Client: The target is a segment of phytochrome C (UniProt P14714): YLRHEVKDPEKAISFLQDLLHSSGLSEDQKRLLRTSVLCREQLAKVISDSDIEGIEEGYVELDCSEFGLQESLEAVVKQVMELSIERKVQISCDYPQEVSSMRLYGDNLRLQQILSETLLSSIRFTPALRGLCVSFKVIARIEAIGKRMKRVELEFRIIHPAPGLPEDLVREMFQPLRKGTSREGLGLHITQKLVKLMERGTLRYLRESEMSAFVILTEFPLI

The starting antibody Fv is: VH: QVQLVQSGAEVKKPGASVKVSCKASGYTFTSDGIHWVRQAPGQGLEWMGWISPYSGNTNYAQKVQGRVTMTADTSTSTAYMDLRSLRSDDTAVYYCARSDYYRGMDVWGQGTTVTVSS VL: DIVMTQTPLSLSVTPGQPASISCKSSQSLLHMEGNTYLYWYLQKPGQPPQLLIYYVSNRFSGVPDRFSGSGSGTDFTLKISRVEAEDVGIYYCMQGTHWPYTFGQGTKVEIK

Consultant: Every structure and binding verdict here comes from computation rather than experiment.

Client: Numbering sequentially along each chain, light M32 in CDR-L1 grazes target P176 and K196. Does M32T leave binding intact?

Consultant: Yes, and it improves predicted binding, so this mutant becomes the parent. Threonine brushes the same residues, while heavy S52 gains a hydrogen bond to target D168. A short polar side chain may suit this lightly engaged spot better than flexible methionine, though the local contacts don't settle it.

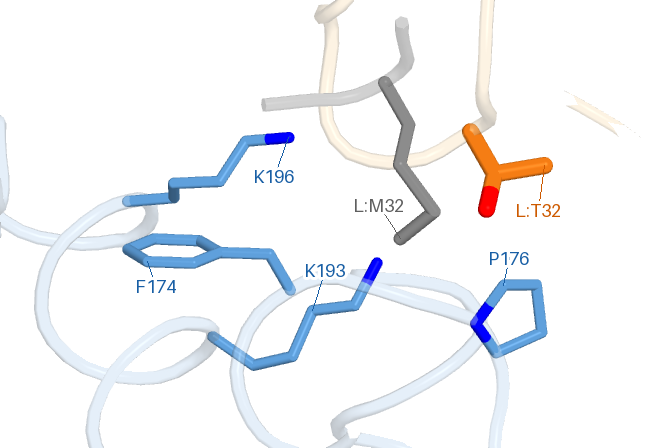
Light M32T near target P176 and K196, with the old side chain gray, the new one orange and target residues blue. These views use one predicted model apiece and draw its polar contacts as dashes; a bond that most other predictions lack is treated as absent in the text.

Client: Heavy G33 in CDR-H1 just reaches target E167. Tell me plainly whether G33M helps or harms.

Consultant: It harms predicted binding severely. The model finds no reliable placement for the antibody, so there are no new contacts to trust. Glycine probably sits where a long side chain cannot fit.

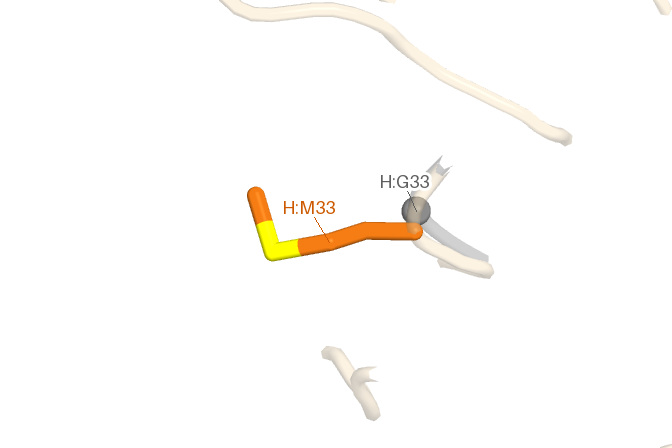
Heavy G33M, with the parent laid onto the mutant's pose and no target residue close enough to draw.

Client: Heavy D32, next door, forms a salt bridge with target R207. In the model, does D32Q tighten or loosen the complex?

Consultant: Neither; the modelled complex holds about as well, and the parent stays. Glutamine gives up the bridge and only skims target E167. Heavy S31, W50 and N57 lose hydrogen bonds, while heavy S99 gains one to target R171. The charge at this position seems dispensable.

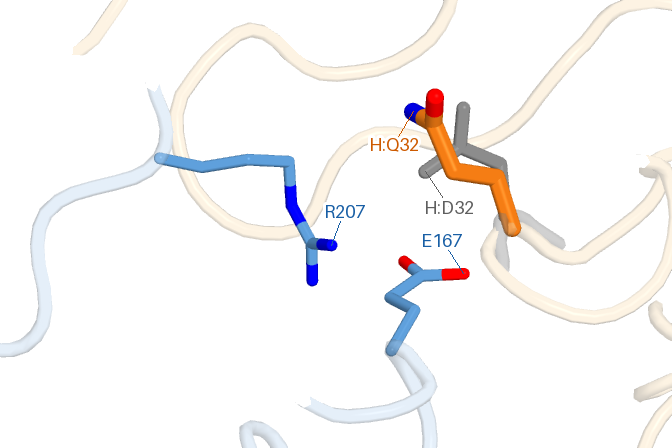
Heavy D32Q with target E167 and R207.

Client: Does heavy D32A, which trims that same partner of target R207 to a methyl group, leave binding intact?

Consultant: Yes, predicted binding is essentially untouched, and the mutation is not kept. Alanine grazes target E167, and heavy S31, S52 and Y102 each give up a contact. Perhaps the salt bridge earns little more than it costs to strip water from its charges.

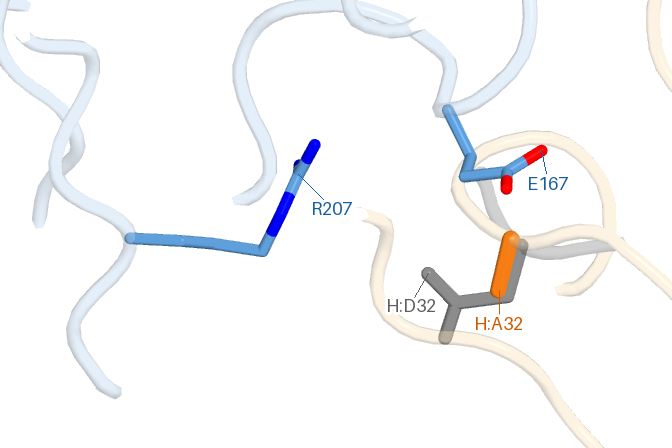
Heavy D32A with target E167 and R207.

Client: Heavy Y54 in CDR-H2 rests against target F125, P166 and L169. Does Y54W help or harm?

Consultant: It is predicted to do great harm. No dependable bound arrangement emerges. The patch is hydrophobic, but tryptophan's larger double ring may be the wrong shape for it.

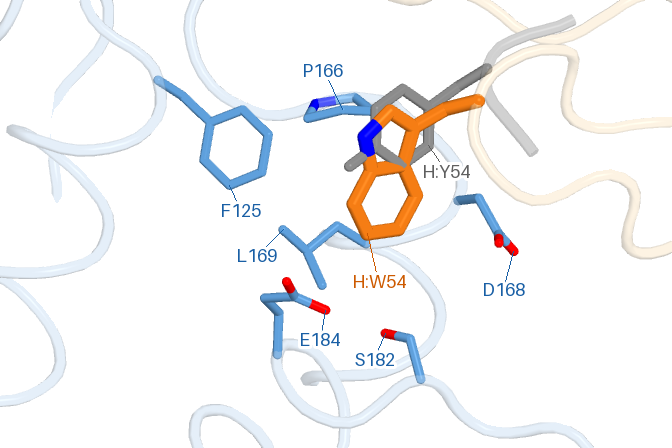
Heavy Y54W with target F125, P166, D168 and L169.

Client: Back at heavy D32 and its bridge to target R207, does D32Y tighten or loosen the modelled complex?

Consultant: It tightens the modelled complex, and joins light M32T in the parent. Tyrosine lies against target R207, although hydrogen bonds from heavy S31 to R207 and from heavy Y102 to the target Y205 backbone disappear. Since glutamine and alanine change little, the gain likely comes from the ring, which offers arginine a broad surface, rather than from removing the charge.

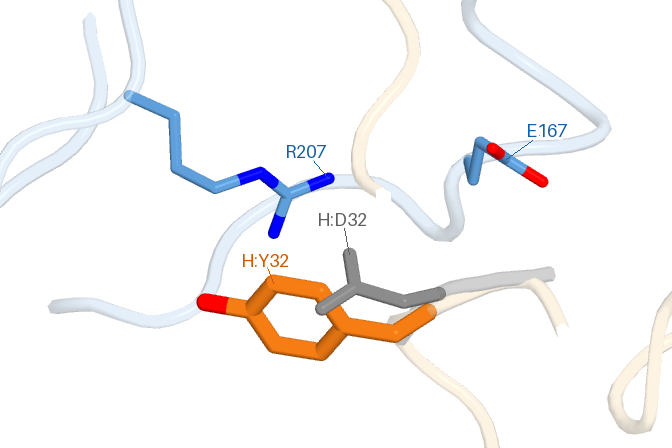
Heavy D32Y with target E167 and R207.

Client: In this parent, heavy D100 in CDR-H3 also sits against target R207. Does binding survive D100Q?

Consultant: No, predicted binding is badly impaired. The model cannot settle on a complex. A short, negative side chain may be needed beside that arginine, and glutamine is both longer and neutral.

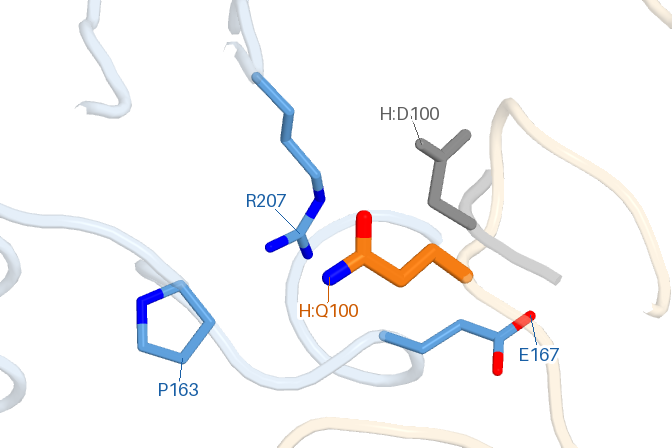
Heavy D100Q with target P163, E167 and R207.

Client: Heavy W50 in CDR-H2 hydrogen-bonds to target E167 and presses against D168 and R171. Is W50L a help or a harm?

Consultant: A large harm, by prediction. No trustworthy pose remains. Leucine has neither the ring NH nor the wide, flat face of tryptophan, so it probably fails at both jobs.

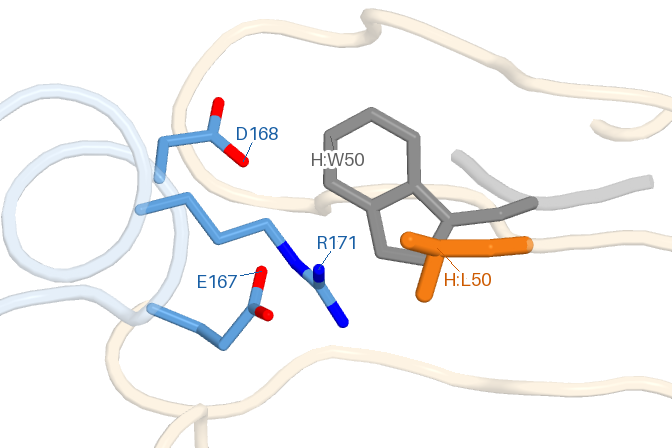
Heavy W50L with target E167, D168 and R171.

Client: Heavy N57, in the same loop, hydrogen-bonds to target D168. Does N57P make the complex tighter or looser?

Consultant: Much looser in the model. The antibody's position becomes uncertain. Proline removes the hydrogen-bonding side chain, but it also restricts the backbone and lacks its NH, so it may distort the loop.

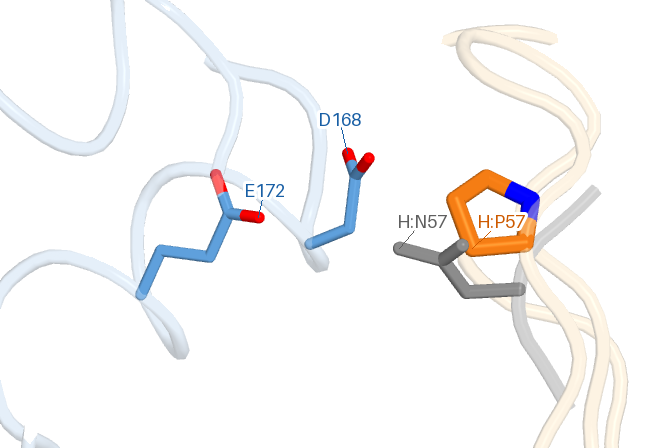
Heavy N57P with target D168 and E172.

Client: Heavy Y102 in CDR-H3 only brushes target Y205 in this parent. Does Y102F preserve binding?

Consultant: No, expected binding falls sharply. Removing just the hydroxyl leaves no convincing complex. That group may support the loop or a polar interaction, but the parent's faint contact doesn't explain so large an effect.

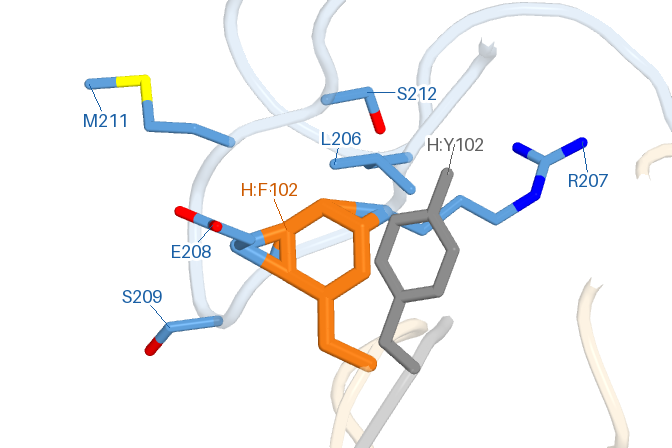
Heavy Y102F, with the parent laid onto the mutant's pose, near target L206, R207 and E208.

Client: Light Y55 in CDR-L2 has no lasting contact with the target. Plainly, does Y55T help or harm?

Consultant: It harms predicted binding. Threonine finds no steady partner either. Elsewhere, heavy S31 and Y102 gain hydrogen bonds, but heavy Y54 leaves target F125 and L169, and light E33 comes near the like-charged target E56. Those shifts may account for the loss, though how threonine causes them is unclear.

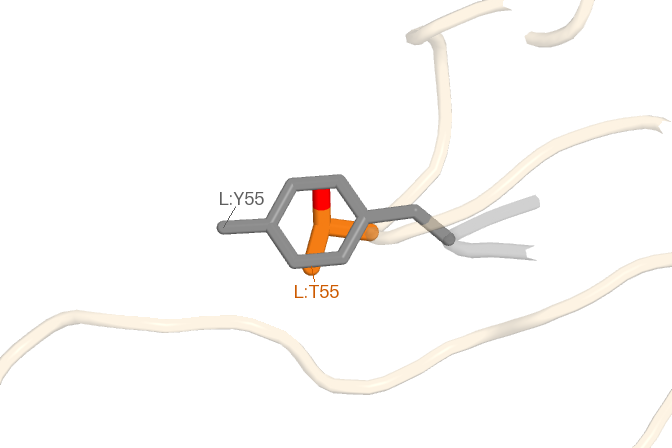
Light Y55T, with no target residue close enough to draw.

Client: And does Y55E, at that same unengaged light position, tighten or loosen the complex?

Consultant: It tightens the modelled complex greatly, and this mutant becomes the parent. Glutamate forms a salt bridge with target R204. Heavy Y102 settles against that arginine and recovers its hydrogen bond to the target Y205 backbone, while heavy S31 regains its bond to target R207. The negative charge probably recruits a partner that neither tyrosine nor threonine holds.

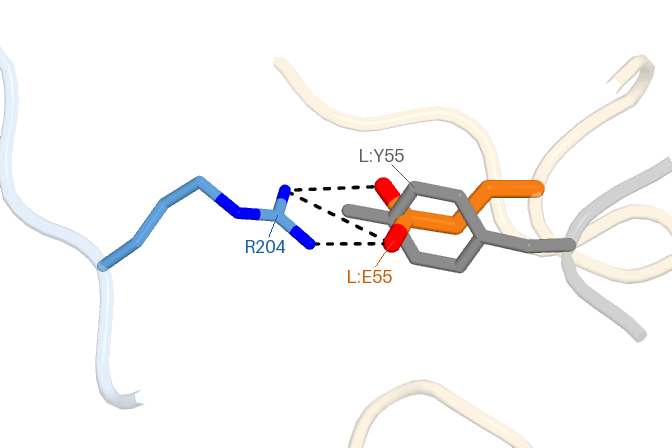
Light Y55E with target R204.

Client: Heavy Y54 still covers target F125, P166 and L169. Does Y54V leave binding intact?

Consultant: No, it strongly impairs predicted binding. Valine keeps only P166 from that patch. Heavy W50, heavy Y102 and light T32 also lose contacts, while heavy D100 and light E33 gain some. With valine apparently too small and tryptophan too bulky, the site seems to select for tyrosine's shape.

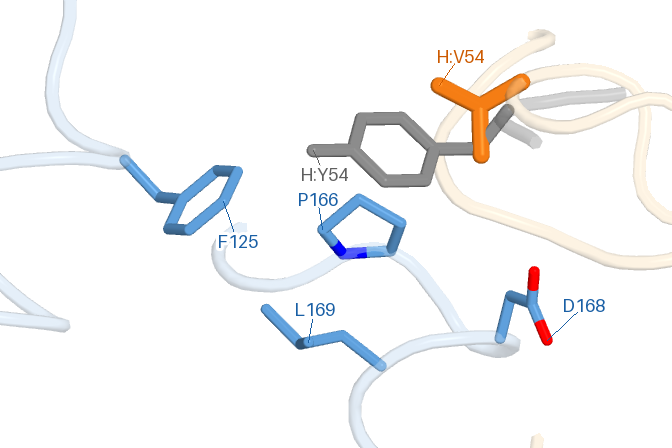
Heavy Y54V with target F125, P166, D168 and L169.

Client: Heavy N57 still has its hydrogen bond to target D168. Does N57S help or harm?

Consultant: Neither, really; predicted binding is about the same, so the parent stays. Serine merely skims target D168 and R178. Heavy S52 gains a hydrogen bond to target D168, and heavy Y101 and light H31 bond to target Q175, while light T32 loses a backbone bond to target K196. Asparagine's bond looks replaceable, which suggests that proline's trouble lies in the backbone.

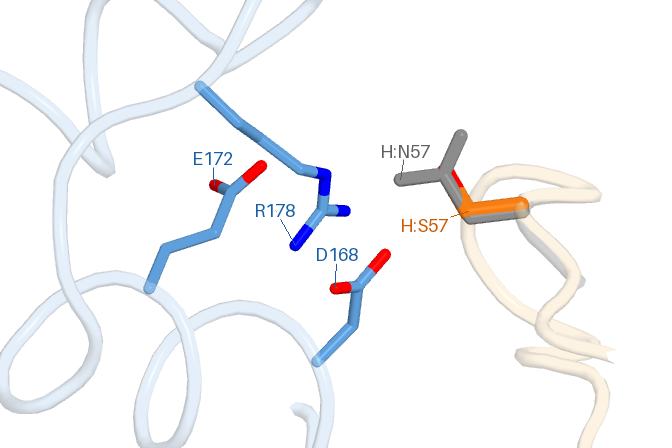
Heavy N57S with target D168, E172 and R178.

Client: Which design comes out best overall?

Consultant: The one carrying light M32T, heavy D32Y and light Y55E, which is predicted to bind far better than the start: VH: QVQLVQSGAEVKKPGASVKVSCKASGYTFTSYGIHWVRQAPGQGLEWMGWISPYSGNTNYAQKVQGRVTMTADTSTSTAYMDLRSLRSDDTAVYYCARSDYYRGMDVWGQGTTVTVSS VL: DIVMTQTPLSLSVTPGQPASISCKSSQSLLHTEGNTYLYWYLQKPGQPPQLLIYEVSNRFSGVPDRFSGSGSGTDFTLKISRVEAEDVGIYYCMQGTHWPYTFGQGTKVEIK

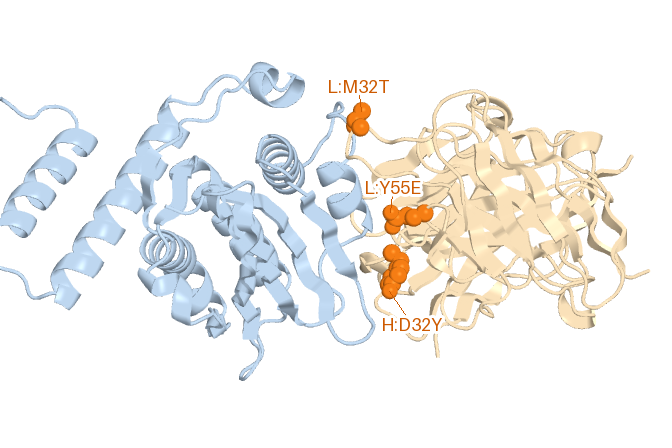
The whole final complex, with the target pale blue, the binder pale orange and the side chains that differ from the start as orange spheres.

Client: So what does this target want from a binder?

Consultant: Along the target strand bearing R204, Y205 and R207, the predictions favor acids paired with tyrosines: light E55 and heavy Y102 at R204, and heavy D100 and Y32 at R207. On the target helix bearing E167, D168 and R171, they favor heavy W50, with its broad ring and hydrogen-bond donor. The adjoining hydrophobic patch prefers tyrosine at heavy 54. Threonine beats methionine at light 32, and heavy 57 accepts either asparagine or serine.

The predictions argue against bulk at heavy G33, proline at heavy 57, threonine at light 55, and enlarging or shrinking heavy Y54. They also disfavor giving up the ring of heavy W50, the short acidic side chain of heavy D100 or the hydroxyl of heavy Y102.